A tryptophan in a loop near the N-terminus marks the site on this target, a sequence from excinuclease ABC subunit C. Its indole ring lies among lysines, a tyrosine and an arginine, so the surface offers both aromatic and charged partners. The binder is a nanobody (VHH) of 125 residues, numbered sequentially along the chain and not by an antibody scheme. Every structure and outcome here reflects how a predictive model sees the interface, and none comes from the bench.

Target sequence: MPIQKKWSDFTKYRVSQEDDYYGVYELANSNGDILYIGEGRVRSRLLSHFPQGSDPTPGVSYYRVEYTYSKDRSVSRQNALLAEYKRRHGKLPKYNQKSRS

Starting binder: QVQLVESGGGSVQAGGSLRLSCAASGKTFILEEMGWFRQAPGKEREGVAALITFDGDTYYADSVKGRFTVSLDNAKNTVYLQMNSLKPEDTALYYCAASKLFMYNDLDERYFKYWGQGTQVTVSA

Computed backbone of the complex, before any changes:
């Protein structure tokens, strides 16, 4: 199942209000298409996806979060989200596909 | 894609009841919010009621609270609008609408990307 939480605007203001516990998150474009499914310390990981961050991700308009409070559960939950996405859509989200760089 | 088909519209006298149905087909698993909008002649379209598909939470415009009930049959991918105690000002073309995004409780049509054709409800005095 996808994350069953409301979507939030992907802004530094909103992201700065998140906790920095372990969890999973989804990033979506303005049409609601999921672009990336990630895991880690949520606030730190979300901040990294802004253009000036260490892992910039173009085209993101919305995000949502599910806290797991454990690295192991975050990794397992991310794998489940990715598997479900691939089963439904026939491929991984755009930015979960491997880079050639 | 998603297709929405409304039914159940008609004419009724004030104080009466109608039940609208909206069947969703296609990639319905992407829908997170479903609801109803209406447009009276010469007026802007307005939100009536909506629900969140994964937990069943509902929202209503103030003008219909206590009289209208929105519900979802997940097995049939069908959303209903039960309209009780109908008033002449409820006369409008009623649209089923759906969104891939659960945002916040505001019945804002800008977030609803999928729309039905509309079904007419006419309430006579």
């Amino acid at each position: 199942m996808p994350i069953q939480k409301k979507w939030s605007d992907f802004t530094k203001y909103r992201v700065s209000q998140e906790d920095d516990y372990y969890g999973v998150y989804e990033l979506a474009n303005s049409n609601g298409d999921i672009l990336y499914i990630g895991e880690g310390r949520v606030r730190s990981r979300l901040l990294s996806h802004f253009p000036q961050g260490s892992d910039p991700t173009p085209g993101v308009s919305y995000y949502r979060v599910e806290y797991t409070y454990s690295k192991d559960r975050s990794v397992s939950r991310q794998n489940a989200l990715l598997a479900e996405y691939k089963r439904r859509h026939g491929k991984l989200p755009k930015y979960n596909q491997k880079s050639r760089s | 894609q998603v297709q929405l088909v409304e039914s159940g519209g008609g004419s009724v006298q004030a104080g009466g009841s109608l039940r609208l149905s909206c069947a969703a087909s296609g990639k319905t698993f992407i829908l997170e919010e479903m609801g109803w909008f209406r447009q009276a002649p010469g007026k802007e379209r307005e939100g009536v009621a909506a629900l969140i598909t994964f937990d069943g939470d509902t929202y209503y415009a103030d003008s219909v609270k206590g009289r209208f009930t929105v519900s979802l049959d997940n097995a049939k991918n069908t959303v209903y609008l039960q309209m009780n105690s109908l008033k002449p000002e409820d006369t409008a073309l009623y649209y089923c609408a759906a969104s891939k995004l659960f945002m916040y409780n505001d019945l804002d049509e800008r977030y609803f990307k999928y729309w039905g054709q509309g079904t007419q409800v006419t309430v006579s005095a």

At the start, the binder's CDR3 makes most of the contacts. Its Phe102 pairs backbone to backbone with that tryptophan, target Trp7, and rests against target Lys6. Binder Leu101 lies against the target's Trp7, Gly32 and Tyr62, and binder Met103 also meets Tyr62. Binder Lys100 forms a salt bridge with target Asp33, a hydrogen bond to the backbone of Asn31 and a contact with Gly32. In CDR1, Glu32 hydrogen-bonds to target Trp7 and forms a salt bridge with Arg64, while Phe29 leans on target Arg88. In CDR2, Phe54 covers target Gln4 and Lys5.

All substitutions are in the binder. Each design is built on and compared with the parent sequence, meaning the best one up to that point.

Predicted affinity following F54T and M103W turns out far lower. The parent has Phe54 against target Gln4 and Lys5 and Met103 against target Tyr62, but the variant cannot be placed on the target with confidence. One substitution removes an aromatic ring and the other puts a bulky one where a flexible chain was. This design alone cannot separate their effects, and the starting sequence remains the parent.

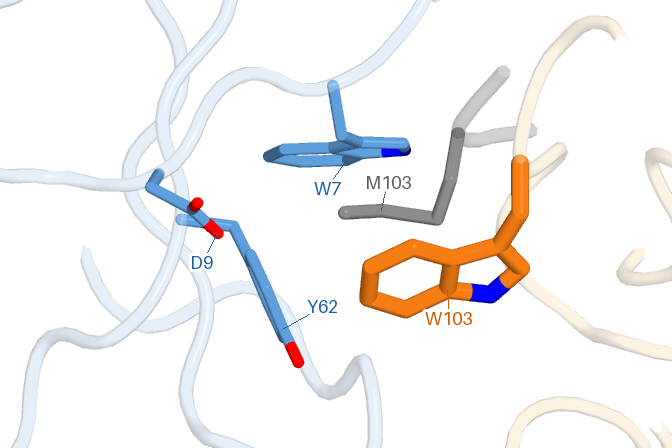
M103W, with the variant laid onto the earlier design's pose near target Trp7, Asp9 and Tyr62; in the close-ups the old side chain is gray, the new one orange and the target's residues blue. Only one of the repeated predictions is pictured each time, with dashes for its possible hydrogen bonds; the description keeps to bonds found in a majority of the models.

Variant Y104D is predicted to enhance affinity. Tyr104, in CDR3, has no steady partner on the target, whereas Asp104 forms a salt bridge with target Lys6. The gain probably comes from turning an idle position into a charge partner for a lysine that already sits beside the loop. Y104D joins the parent sequence.

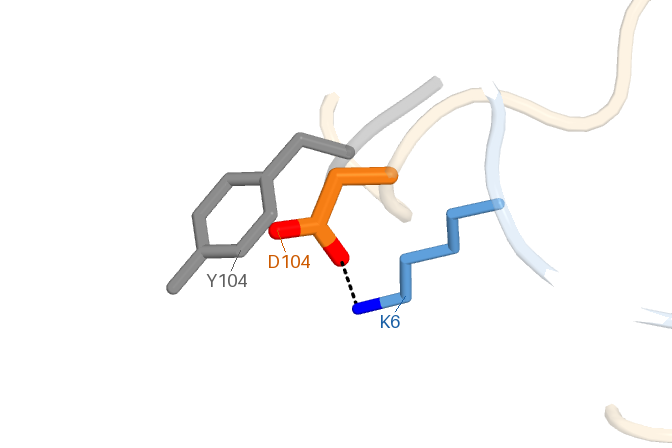
Y104D, shown with target Lys6.

Next to the parent sequence, the K113Q variant is predicted to bind the target better. Lys113, late in CDR3, only grazes target Ser30 and Asn31. Gln113 keeps a light touch on Asn31, and binder Lys100 now lies against that residue too. A neutral amide may suit this polar loop better than a second positive charge near Lys100, although the change in contacts is small. K113Q is carried forward.

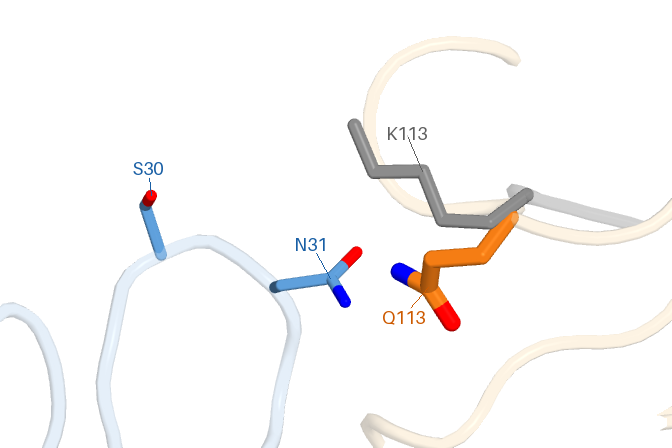
K113Q, shown with target Ser30 and Asn31.

Swapping in D104M is expected to leave the nanobody a weaker binder. The salt bridge to target Lys6 disappears, Met104 finds no lasting contact, and binder Lys100 loses its packing against target Asn31. With both tyrosine and methionine falling short of aspartate, the position appears to reward negative charge more than hydrophobic bulk. Asp104 stays.

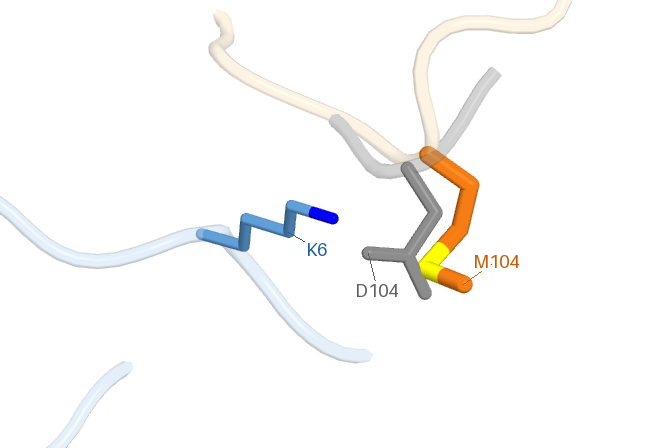
D104M, shown with target Lys6.

With I30L and M103Q in place, the binder plausibly binds the target worse, according to the prediction. Leu30 in CDR1 brushes target His89 just as Ile30 does, and Gln103 lies against target Trp7 and Tyr62, both of which Met103 touches in this parent. Binder Lys100 again loses its packing on target Asn31. A polar amide may be a poorer match than methionine for two aromatic rings, but the loss cannot be assigned to either substitution, and neither is kept.

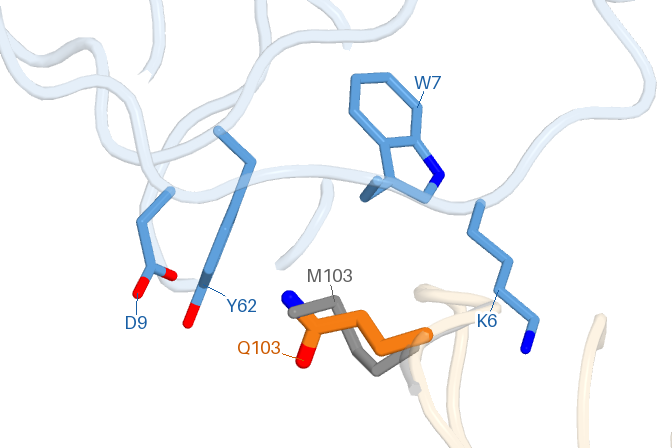
M103Q, shown with target Lys6, Trp7, Asp9 and Tyr62.

When you put F29Y and M103G into the binder, predicted affinity falls sharply. In the parent, Phe29 rests on target Arg88 and His89, and Met103 on target Trp7 and Tyr62. The variant has no reliable pose from which to read new contacts. Adding a hydroxyl is a smaller chemical change than deleting a whole side chain, so glycine is the likelier cause, though the pair does not show this by itself. The parent is unchanged.

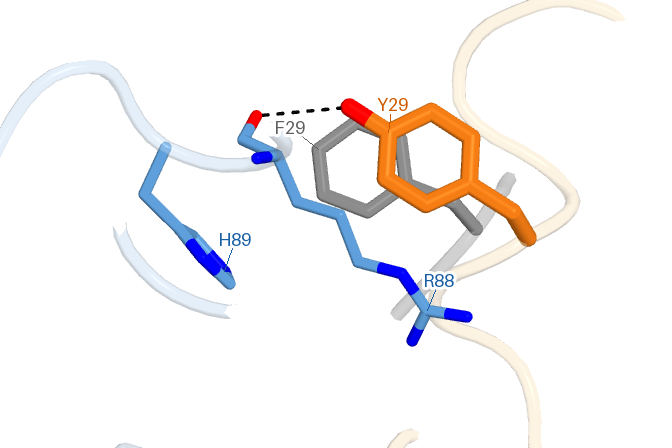
F29Y, shown with target Arg88 and His89.

Computed affinity following F54S comes out far lower. Phe54 lies against target Gln4 in the parent, and with serine there the model no longer settles on a binding arrangement. A small hydroxyl side chain presumably cannot replace the broad face that the ring presents to the target's N-terminal segment. Phe54 is retained.

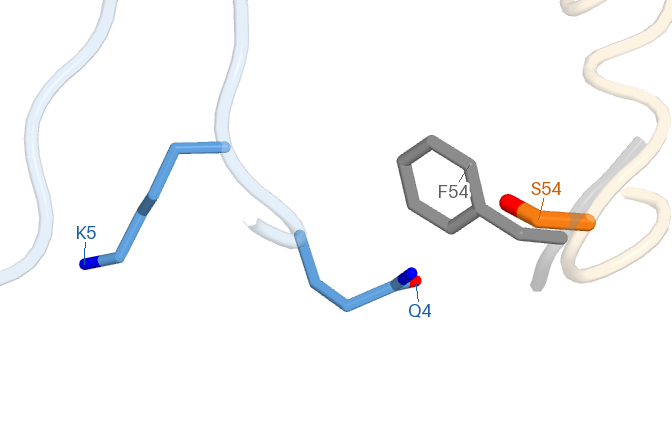
F54S, shown with target Gln4 and Lys5.

Variant F54L is predicted to lower affinity by a large margin. Leu54 makes only a glancing contact with target Gln4, where the phenyl ring packs properly. Since leucine is also greasy, hydrophobicity alone seems insufficient, and the reach or flatness of an aromatic ring is probably what counts. The substitution is dropped.

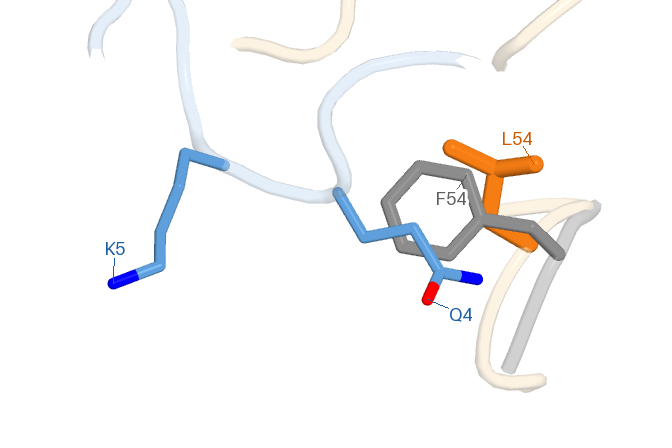
F54L, shown with target Gln4 and Lys5.

Compared with the parent sequence, the Y111D variant binds far worse in the model. Tyr111 in CDR3 just reaches target Tyr62, while Asp111 has no steady contact, and binder Phe102 loses a contact with target Lys5. So light a touch hardly explains so large a loss. The ring may help support the CDR3 loop, which would fit a change appearing nine residues away. Tyr111 stays.

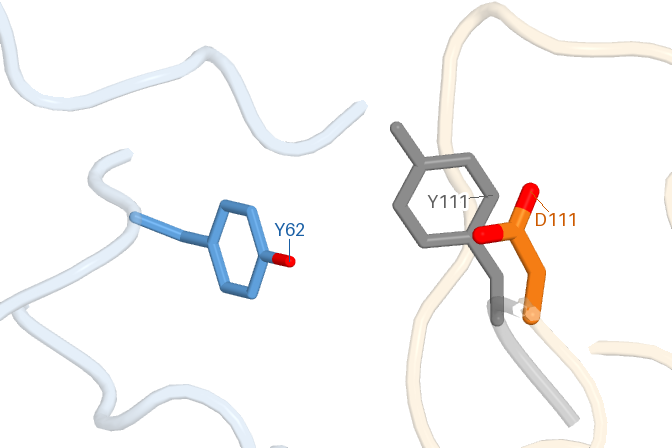
Y111D, shown with target Tyr62.

Swapping in M103G alone leaves a much weaker predicted binder. The methionine's packing against target Trp7 and Tyr62 is gone, and no trustworthy pose remains. Glycine probably leaves a gap beside those rings and may loosen the backbone next to Phe102. This substitution is enough to account for the loss seen when it is paired with F29Y, so the effect of Tyr29 remains unknown. Met103 is kept.

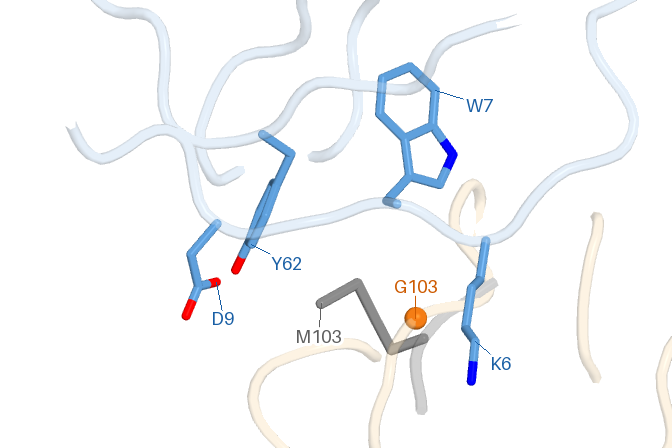
M103G, shown with target Lys6, Trp7, Asp9 and Tyr62.

With only F54T in place, the binder is expected to bind the target far worse. The ring that meets target Gln4 is removed and, as with serine, the complex cannot be modelled with confidence. Threonine's extra methyl group apparently does little to replace it. F54T could therefore explain the first design's result without help from M103W, although the parent differs between the two. Phe54 again stays.

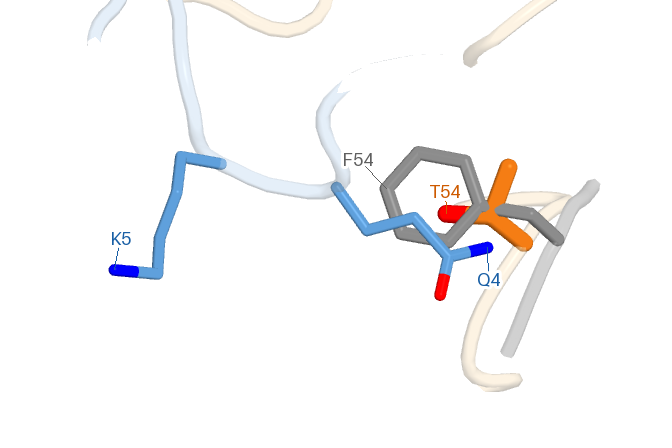
F54T, shown with target Gln4 and Lys5.

When you put F29D into the binder, modelled affinity falls. Phe29 lies across Arg88 and His89 on a target helix. Asp29 still touches Arg88 and gains a hydrogen bond to it involving the backbone, but it loses His89 and forms no salt bridge. An acid looks like a natural partner for arginine, yet a ring spanning both residues seems to be worth more. The parent keeps Phe29.

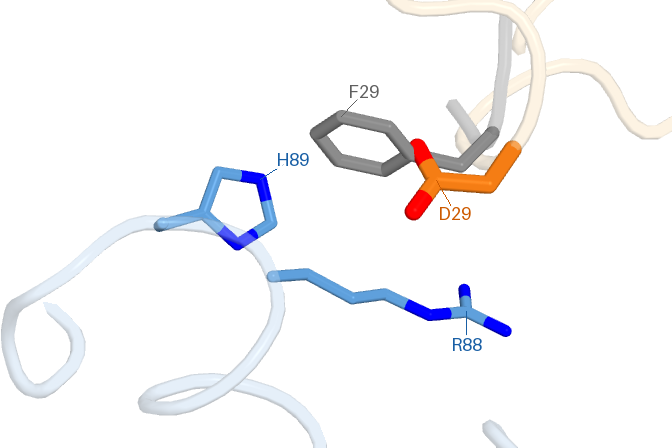
F29D, shown with target Arg88 and His89.

Predicted affinity following D106P turns out higher. Neither Asp106 nor Pro106 has a steady contact with the target, so the contacts do not explain the gain. Proline restricts the backbone and might hold CDR3 closer to its bound shape, or the loss of a charge might help. D106P enters the parent sequence.

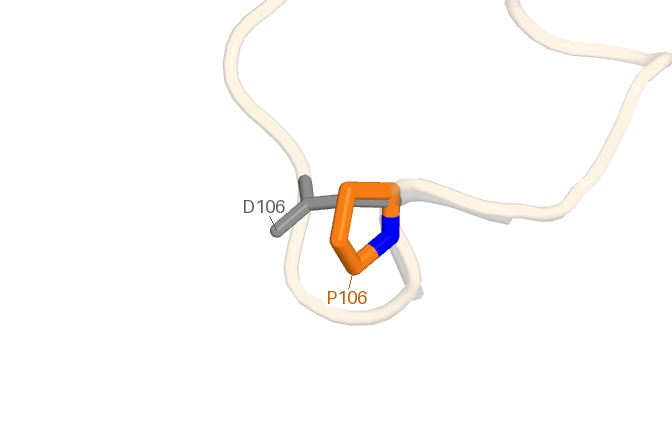
D106P, with no target residue close enough to be drawn.

The variant carrying F54W and F102W is computed to be affinity-enhancing. Trp54 keeps the contact with target Gln4 and extends to Pro2. Trp102 preserves the backbone hydrogen bond with target Trp7 and the packing against Lys5 and Lys6, and adds Gln4. The larger rings cover more of the target's N-terminal segment, a likely source of the gain, though neither can be credited separately. Both are carried forward.

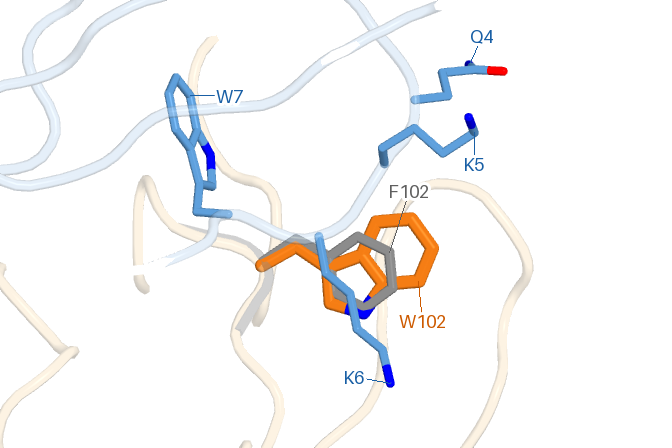
F102W, shown with target Gln4, Lys5, Lys6 and Trp7.

Next to the parent sequence, the M103R variant is predicted to bind worse. Arg103 still lies against target Trp7 and Tyr62 and even adds a salt bridge with target Asp9. That bridge may not repay the cost of placing a bulky charged group where methionine fits. This agrees with the result for the design containing Gln103, and shows that an extra contact need not improve a prediction. Met103 remains.

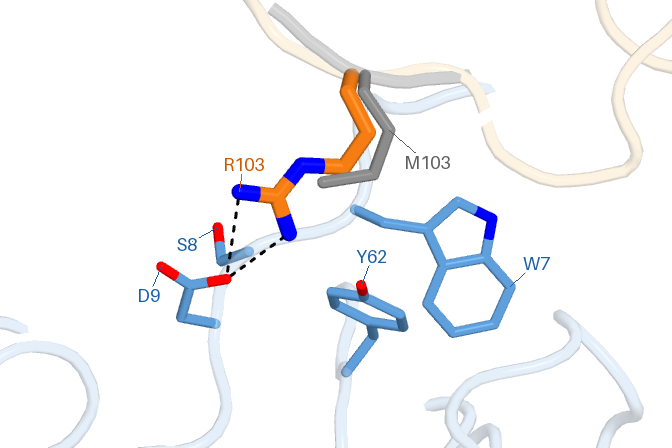
M103R, shown with target Trp7, Ser8, Asp9 and Tyr62.

Swapping in F29K is expected to make the nanobody a weaker binder. Lys29 only skims target Arg88 and loses His89, both of which Phe29 rests against. Repulsion from the arginine may contribute, but aspartate also does worse here, so loss of the ring's packing is the explanation that fits both. F29K is not kept.

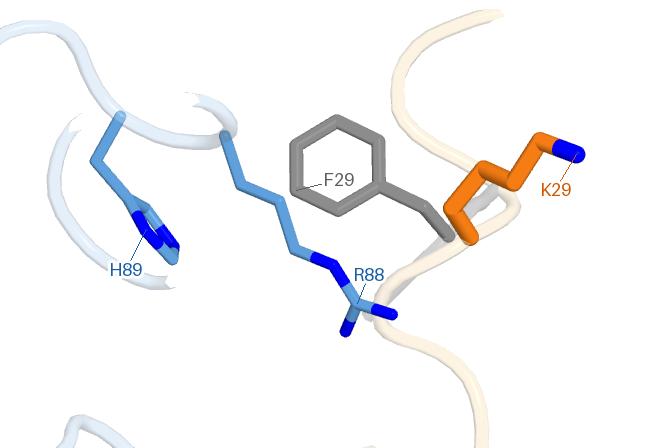
F29K, shown with target Arg88 and His89.

With Y111F in place, the binder is predicted to bind the target about the same. Phe111 sits against target Tyr62 more fully than Tyr111 does, with no clear benefit. Set beside the large loss with aspartate, this suggests that the ring matters and its hydroxyl is dispensable. The parent keeps Tyr111.

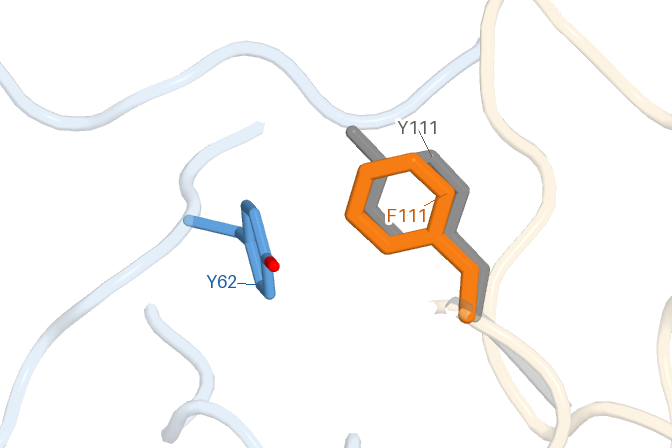
Y111F, shown with target Tyr62.

The best design overall carries F54W, F102W, Y104D, D106P and K113Q. It is predicted to bind far better than the starting sequence, and its interface is modelled with confidence.

Final binder: QVQLVESGGGSVQAGGSLRLSCAASGKTFILEEMGWFRQAPGKEREGVAALITWDGDTYYADSVKGRFTVSLDNAKNTVYLQMNSLKPEDTALYYCAASKLWMDNPLDERYFQYWGQGTQVTVSA

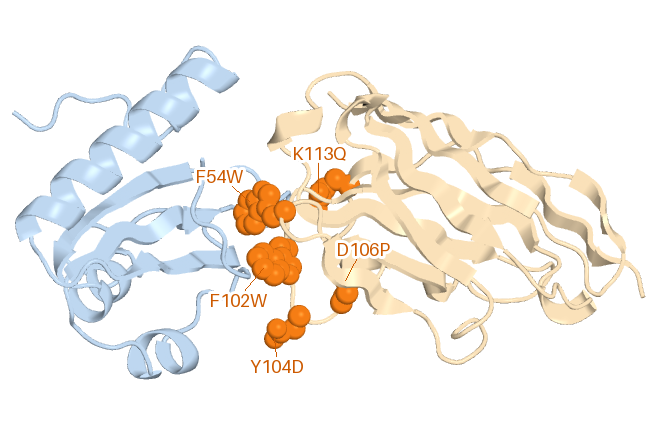
The whole final complex, with the target in pale blue, the binder in pale orange and the side chains that differ from the start as orange spheres.

For this target, the predictions favor large aromatic side chains against the N-terminal segment from Pro2 to Lys6. Tryptophans at binder positions 54 and 102 do best as a pair, with the backbone of 102 bonded to target Trp7. They also favor methionine at 103 against target Trp7 and Tyr62, phenylalanine at 29 across target Arg88 and His89, and aspartate at 104 opposite target Lys6. Around these, the preferred residues are tyrosine or phenylalanine at 111, proline at 106 and glutamine at 113 beside target Asn31. Binder Glu32, Lys100 and Leu101 hold their contacts in both the starting and final models, but are never varied, so their importance is untested.

The largest predicted losses come from serine, threonine or leucine at 54, glycine at 103 and aspartate at 111. The predictions also argue against giving up the acid at 104, and against putting a charged side chain at 29 or arginine at 103, even where a new hydrogen bond or salt bridge appears in return.